Minibinder design against TsaE

The target is the tRNA threonylcarbamoyladenosine biosynthesis protein TsaE from Natranaerobius.

Target sequence: MIVKTTSTDHTMKIGERLARKLKQGDILLLTGDLGAGKTTFTKGIAKGLAITDHVTSPSFTIMSQYPGEKVYLYHFDLYRIEDSEEFLELGLTDFLYGNGVSVVEWSEKLEEYPDEYLSIDIKLDPEDAESRLINFTPQGSHFKEILEKLSQEVF

Starting binder sequence: MENLTPEEKESLIEQARSEARFYLIAYAILHSGASEEELESLYYKMKYSLYLLKKLKKALKEKQ

Folding the sequences together gives this model.
């Protein structure tokens, strides 16, 4: 499913609407160009989960934890993870498969993918600097059902 | 590995692992409540502990 957004606020709203359909244990794999809006989309996710903490993107991030009343948000940025040994030795699998919603940037660093996940790719539109193309690719029936519901809202 | 027994290497590996995980969790909790310099320091301490862990594991494997 492909969604075109026309502003930062529009990208954040798509993330918020998606997040209202998520549950504990859901894993989102987030890819896209630098500056494409991955942090903006993650801020939308946090808002839809009713998380009040400020989502930030510090330069040296590996994982950030955002406690909510009903669910934790775990935000992973694997850019600075060198290999799967570091991922395993840091115990990151315990958070990824834990009790929260996970957003994973640079997910190509994962050696093994979860059985169920939603892949989210955000690209710049080369003809329109304010526009983004968000491509949602579900793995498993849970995320297929979520995307069907989301498509009814964003049209 | 210089003058360490396999048991001493295994103990240092566990210590390095625990330190790396401590710095990771400290970063994950503090993220917006700490300065960029404090966050960078935690990151490099974590990476050094991982480097040491990998070095010790390699040395243990070569002595089997």
């Amino acid at each position: 499913m492909i969604v075109k957004t026309t502003s930062t606020d529009h990208t954040m709203k798509i993330g918020e609407r998606l997040a209202r359909k998520l549950k504990q244990g859901d894993i989102l794999l987030l890819t896209g160009d630098l500056g494409a809006g991955k942090t903006t989309f993650t801020k939308g996710i946090a808002k839809g989960l009713a998380i009040t903490d400020h989502v930030t993107s510090p330069s040296f991030t590996i994982m950030s934890q955002y406690p909510g009343e009903k669910v934790y948000l775990y935000h992973f940025d694997l850019y600075r993870i060198e290999d799967s040994e570091e991922f395993l030795e840091l115990g990151l699998t315990d958070f990824l498969y834990g009790n929260g919603v996970s957003v994973v940037e640079w997910s190509e660093k994962l050696e093994e993918y979860p059985d169920e996940y939603l892949s989210i790719d955000i690209k710049l539109d080369p003809e329109d600097a304010e526009s983004r193309l968000i491509n949602f690719t579900p793995q498993g029936s849970h995320f297929k059902e979520i995307l069907e519901k989301l498509s009814q809202e964003v049209f | 590995m210089e003058n360490l027994t396999p048991e001493e290497k295994e103990s240092l590996i566990e210590q390095a692992r625990s330190e790396a995980r401590f710095y990771l969790i400290a970063y994950a909790i503090l993220h917006s409540g700490a300065s960029e310099e404090e966050l960078e320091s935690l990151y490099y301490k974590m990476k050094y502990s991982l480097y040491l862990l990998k070095k010790l594991k390699k040395a243990l494997k070569e002595k089997q």

All structures here, and every judgment of whether a change strengthens, weakens or preserves binding, come from computation rather than measurement.

Round 1. The binder receives I25Q, A28S and Y44D. I25 packs on target F95, A28 lies against target M63 and S64 with a backbone hydrogen bond to Q65, and Y44 rests on target F60. The combination is predicted to be neutral, so the starting design remains the parent sequence. Q25 and S28 both add hydrogen bonds to target Q65, perhaps offsetting the lost packing of positions 25 and 44.

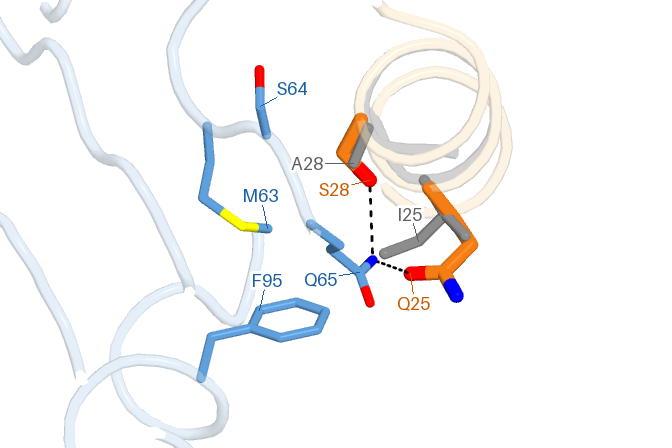
A28S and I25Q near target M63, S64, Q65 and F95, with old side chains gray, new ones orange and target residues blue. In every panel, a dashed line is a polar contact in that particular model; a bond that most other predictions lack is treated as absent in the text.

Round 2. The replacements are Y27N and L53I. Binder Y27 packs on and hydrogen-bonds to target F60 and T61, while binder L53 touches target E89. The modelled interface improves, and this variant becomes the parent sequence. N27 keeps hydrogen bonds to the target's F60 backbone and T61, I53 still meets E89, and binder S32 gains a hydrogen bond to the target's H54 backbone. A compact polar residue may suit this loop, though either replacement could be responsible.

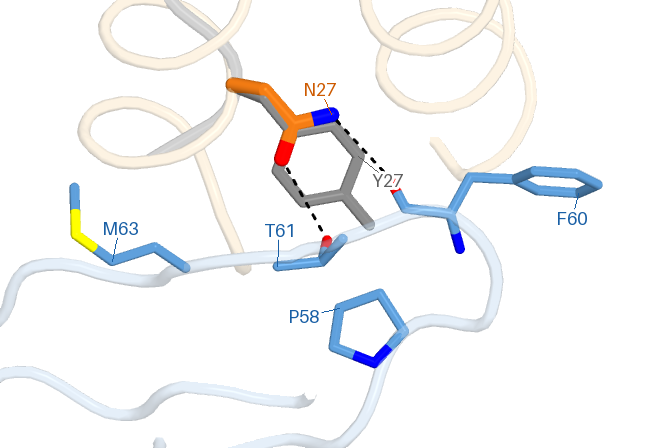
Y27N beside target P58, F60, T61 and M63.

Round 3. I25N and E40K alter binder residues that pack on target F95 and F60, respectively. Predicted binding is about the same, and the parent sequence stays. N25 only grazes target Q65 and F95, while K40 still lies on F60. The isoleucine contact appears dispensable, and position 40 may need chain length more than a particular charge.

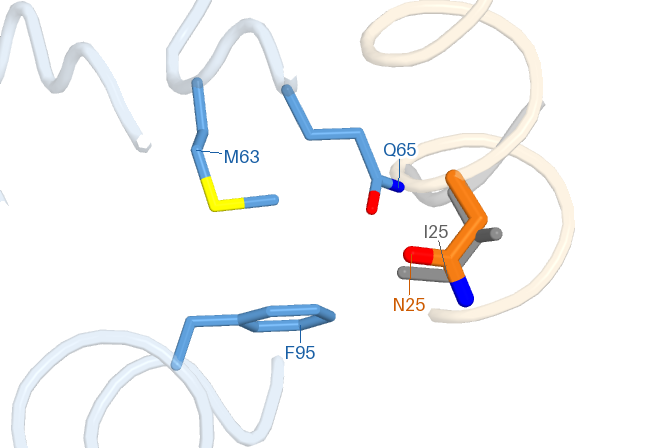
I25N with target M63, Q65 and F95.

Round 4. H31T comes with K47R. Binder H31 touches target D53 and Y66 and hydrogen-bonds to the Q65 backbone; binder K47 forms salt bridges with target E82 and E86. The pair is expected to make little difference and is not kept. T31 finds other partners, packing on target P58 and S64 and hydrogen-bonding to the latter. R47 preserves the charge and the salt bridges, which probably explains why it is tolerated.

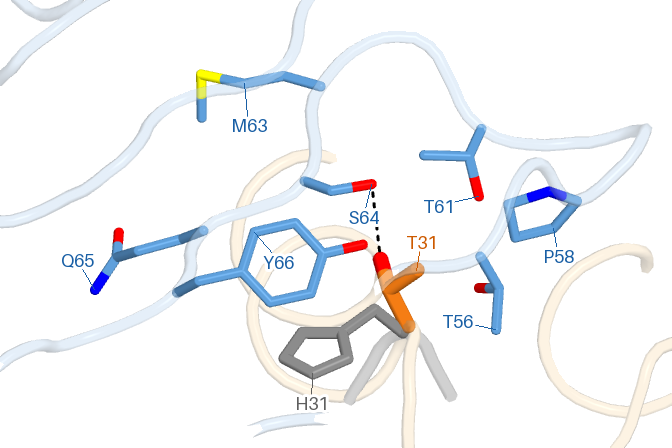
H31T among target T56, P58, T61, M63, S64, Q65 and Y66.

Round 5. I25N and A28S are combined with G33K. Binder I25 sits on target F95, A28 adjoins the target's M63–Q65 strand, and G33 has no steady partner. Predicted binding is stronger, and all three replacements enter the parent sequence. N25 and S28 hydrogen-bond to target Q65, and K33 forms a salt bridge with target D53. Similar bonds to Q65 accompanied no net gain in round 1, so the new charge pair may contribute, but the backgrounds differ and nothing isolates it.

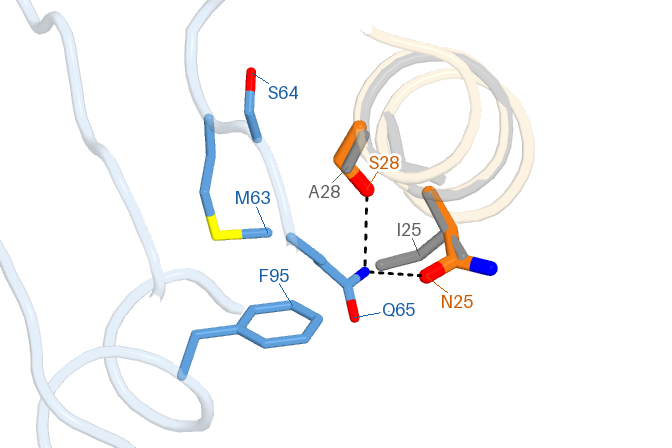
A28S and I25N facing target M63, S64, Q65 and F95.

Round 6. The binder takes R17Y, N25Q and L39W. R17 forms a salt bridge with target E89, N25 hydrogen-bonds to target Q65, and L39 packs on target P58. The modelled interface deteriorates sharply, and the variant is dropped. Y17 touches E89 without pairing with its charge, Q25 scarcely reaches Q65, and W39 spreads over P58 and F60. Binder H31 loses several contacts, suggesting that the bulky tryptophan may displace the binder's loop, on top of the lost polar interactions.

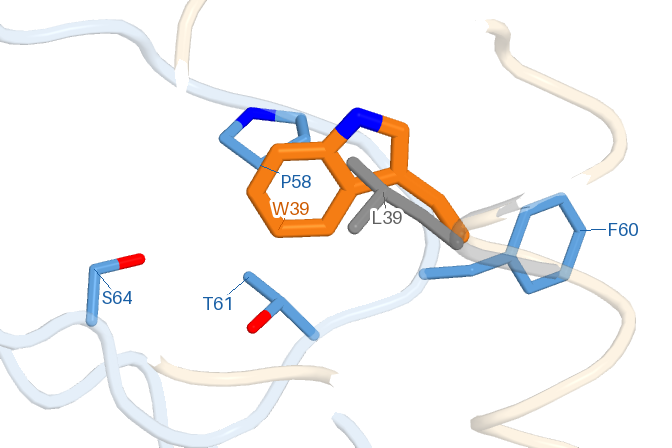
L39W against target P58, F60, T61 and S64.

Round 7. S28N and L39F enlarge the binder residues that hydrogen-bond to target Q65 and pack on target P58, respectively. Together they are predicted to be deleterious, so the parent sequence stands. Both new residues keep those contacts, but binder L24 leaves target L92, H31 leaves target S64, and S32 loses its bond to target H54. The extra volume may shift the binder slightly.

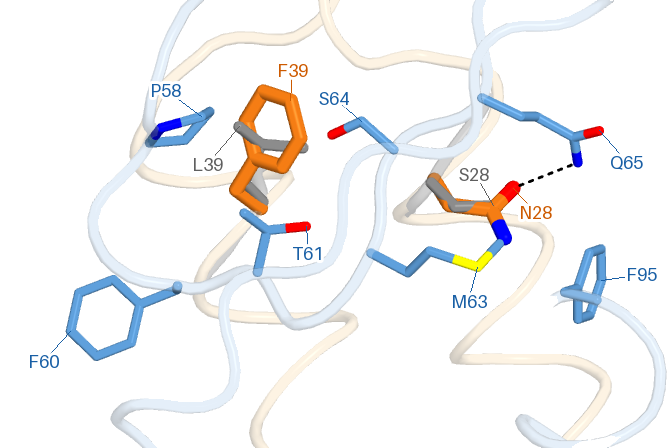
S28N and L39F with target P58, F60, T61, M63, S64, Q65 and F95.

Round 8. This round introduces L39A, K54V and K57E. Binder L39 touches target P58, K54 pairs with target E82, D83 and E86, and K57 pairs with target E85 and E89. The set is expected to hurt and is discarded. A39 loses P58, V54 has no steady contact, and E57 puts a negative charge near E89. Removing lysines from an acidic patch is a likely cost, although the lost packing may also matter.

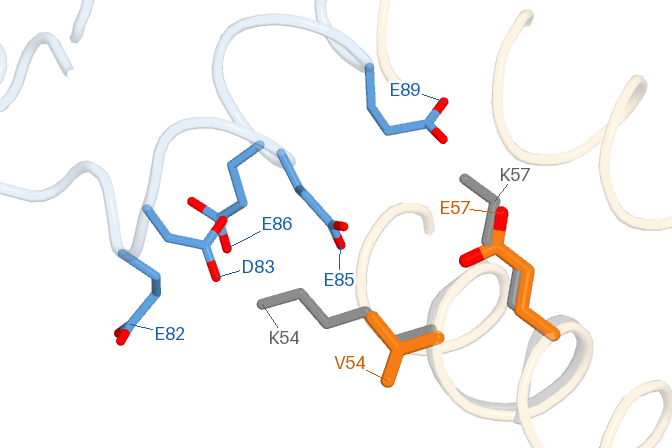
K54V and K57E opposite target E82, D83, E85, E86 and E89.

Round 9. N27S, S28Y and L39D are made together. Binder N27 hydrogen-bonds to target F60 and T61, S28 to target Q65, and L39 packs on target P58. Predicted binding is far weaker, and none is retained. S27 and D39 hardly reach the target. Y28 packs on Q65 without the backbone or side-chain hydrogen bond, and binder N25 loses its bond there too. Tyrosine is plausibly too large to let the helix approach this strand.

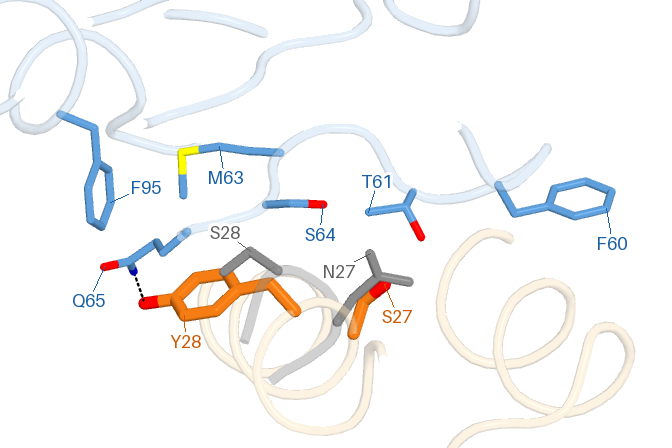
S28Y and N27S near target F60, T61, M63, S64, Q65 and F95.

Round 10. The replacements E40D and L50E affect binder contacts with target F60 and with target E86 and L90, respectively. The modelled interface deteriorates, leaving the parent sequence in place. Both positions still pack, but E50 brings its carboxylate close to target E86, and binder K54 loses its salt bridges to D83 and E86. Repulsion at a formerly hydrophobic position is a reasonable explanation.

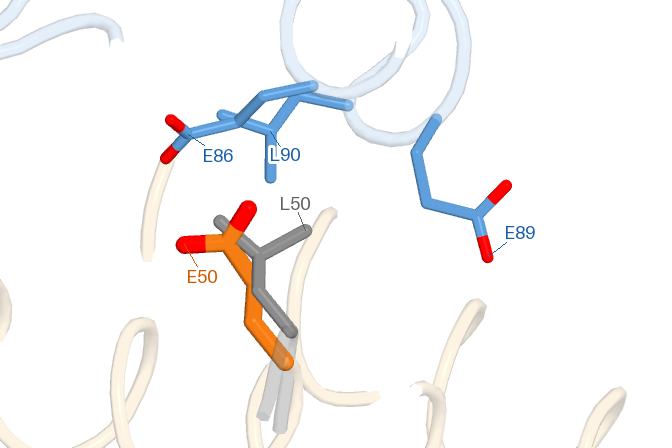
L50E beside target E86, E89 and L90.

Round 11. K54E and K57E reverse the charges of the binder lysines that pair with target E82, D83, E85, E86 and E89. This is predicted to be deleterious and is not carried forward. E54 makes no steady contact, and E57 sits near the like charges of target E85 and E89. With position 39 untouched this time, the result points more directly to a need for positive charge here, without separating the two lysines.

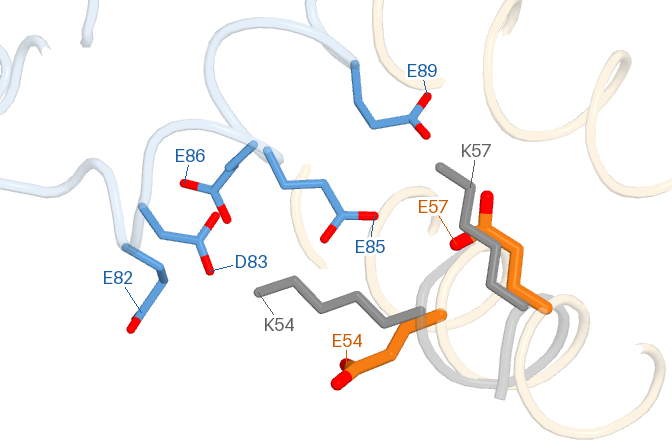
K57E and K54E facing target E82, D83, E85, E86 and E89.

Round 12. I29V accompanies Y43V. Binder I29 only brushes target Q65, whereas Y43 packs on target F60, I62 and R80. The predicted effect is neutral, and the parent sequence is unchanged. V29 remains marginal and V43 touches only F60. New packing by binder L24 on target I62 and L39 on target F60 may compensate for the missing ring.

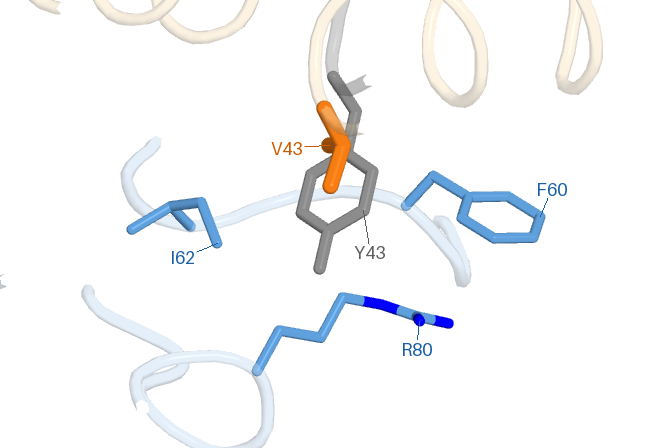
Y43V with target F60, I62 and R80.

Round 13. E36D and I53A shorten two binder side chains: E36 skims target P58, S59 and F60, and I53 packs on target E89. Predicted binding is weaker, so the variant is set aside. Neither new residue holds a steady contact, and binder K54 loses its salt bridges to target E82, D83 and E86. I53 may help seat this end of the helix, though E36D cannot be excluded.

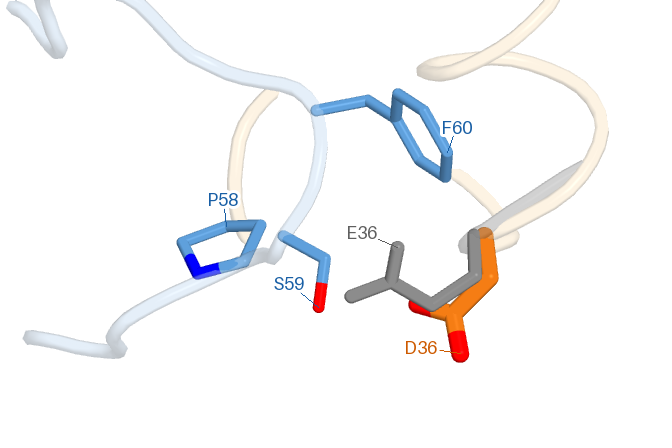
E36D near target P58, S59 and F60.

Round 14. The binder receives R17M, E40L and L50V. R17 pairs with target E89, E40 lies on target F60, and L50 packs on target E86 and L90. These replacements are expected to hurt and are not adopted. L40 and V50 keep their partners, but M17 makes only glancing contact with E89, and binder K54 loses its bridge to E86. As in round 6, losing the arginine's charge is one plausible cause.

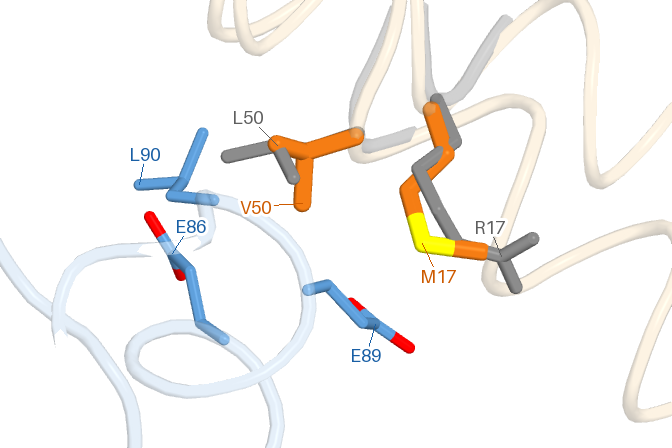
L50V and R17M with target E86, E89 and L90.

Round 15. E40L is paired with L50P, again changing the binder residues that touch target F60 and target E86 and L90. The modelled interface deteriorates severely, and the parent sequence is kept. No reliable bound arrangement emerges, so new contacts cannot be described. Proline lacks the backbone NH that a helix needs and probably disrupts the second helix; E40L still allowed a modelled complex in round 14.

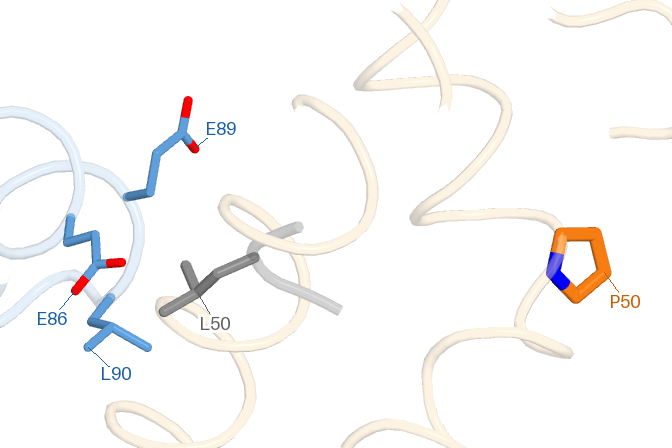
L50P, laid onto the earlier design's pose, beside target E86, E89 and L90.

Round 16. The replacements are E8Q and S32G. Binder E8 has no steady target contact, while S32 hydrogen-bonds to the target's H54 backbone and packs on T56. Predicted binding holds roughly level, and the parent sequence stays. Q8 remains uninvolved, G32 barely meets T56, and binder K33 loses its salt bridge to target D53. These loop contacts therefore seem optional, which cautions against crediting that bridge alone for round 5.

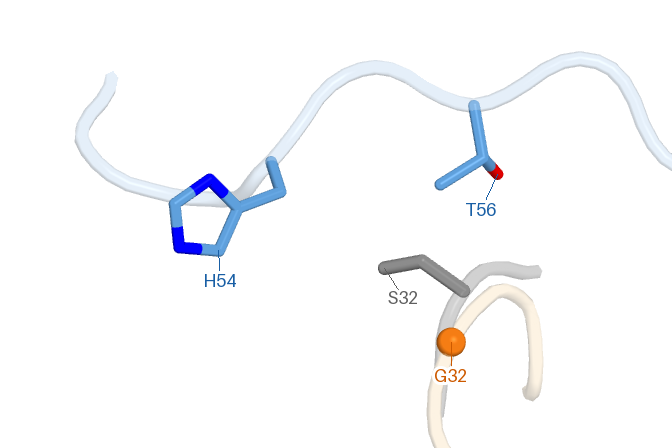
S32G next to target H54 and T56.

Round 17. I29L and L39I change a faint binder contact with target Q65 and a packing contact with target P58. The pair is predicted to be neutral and is not kept. L29 now packs on Q65 and I39 moves to F60, while binder S32 loses its contacts. Isoleucine's similarity to leucine may explain why this variant fares better than those with aromatic, tiny or charged residues at 39.

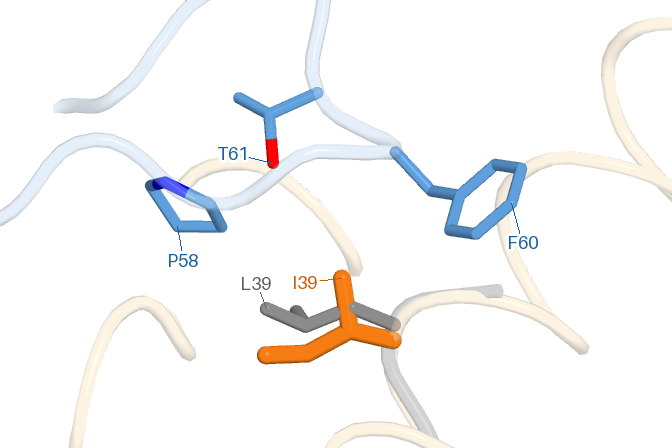
L39I against target P58, F60 and T61.

Round 18. E40D, Y43F and I53T are combined. Binder E40 touches target F60, Y43 packs on target F60, I62 and R80, and I53 packs on target E89. Predicted binding is much weaker, and the variant is dropped. The binder cannot be placed with confidence, so contacts offer no explanation. Position 43 tolerated valine, whereas E40D and a smaller residue at 53 each appeared in earlier weakened variants, but the cause remains unresolved.

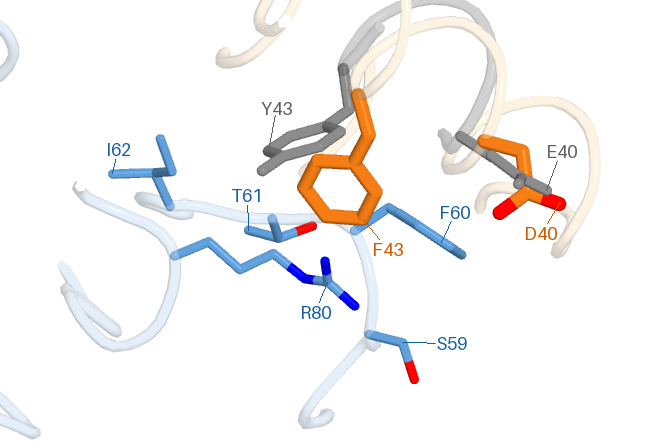
Y43F and E40D, laid onto the earlier design's pose, near target S59, F60, T61, I62 and R80.

The best design is the parent sequence from round 5, carrying I25N, Y27N, A28S, G33K and L53I. Its interface is modelled with confidence, and its predicted binding is stronger than that of the starting design.

Final binder sequence: MENLTPEEKESLIEQARSEARFYLNANSILHSKASEEELESLYYKMKYSLYLIKKLKKALKEKQ

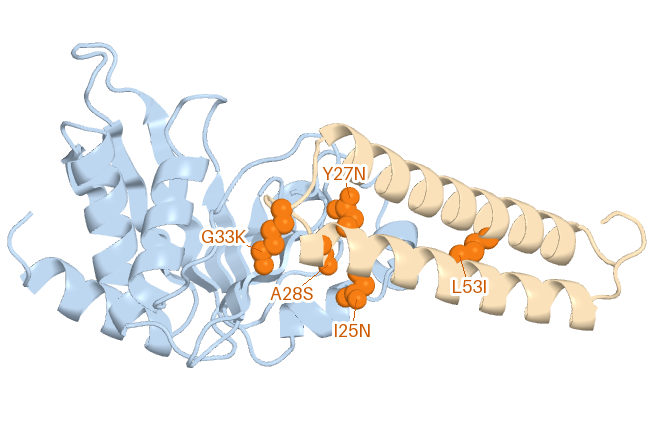
The whole final complex, with the target pale blue, the binder pale orange and side chains that differ from the start as orange spheres.

The predictions favor a binder that meets the target's acidic stretch, E82 to E89, with positive side chains at 17, 54 and 57, and with lysine or arginine at 47. Alongside these, they favor hydrophobic packing by binder L24, M46 and L50 around target L90, and by binder I53 against target E89, although 24 and 46 were never varied. Along target F60 to Q65, compact hydrogen-bonding residues are preferred: asparagine at binder 25 and 27, and serine at 28. Binder position 39 does best with leucine or isoleucine near target P58 and F60. Positions 29, 31, 32, 40 and 43 each tolerate at least one alternative.

The predictions disfavor acidic residues at binder 50, 54 and 57, loss of the charge at 17, bulk at 28, aromatic, tiny or acidic residues at 39, shrinking 53, and proline within the second helix. Because every round combines replacements, these preferences are inferred from patterns across variants.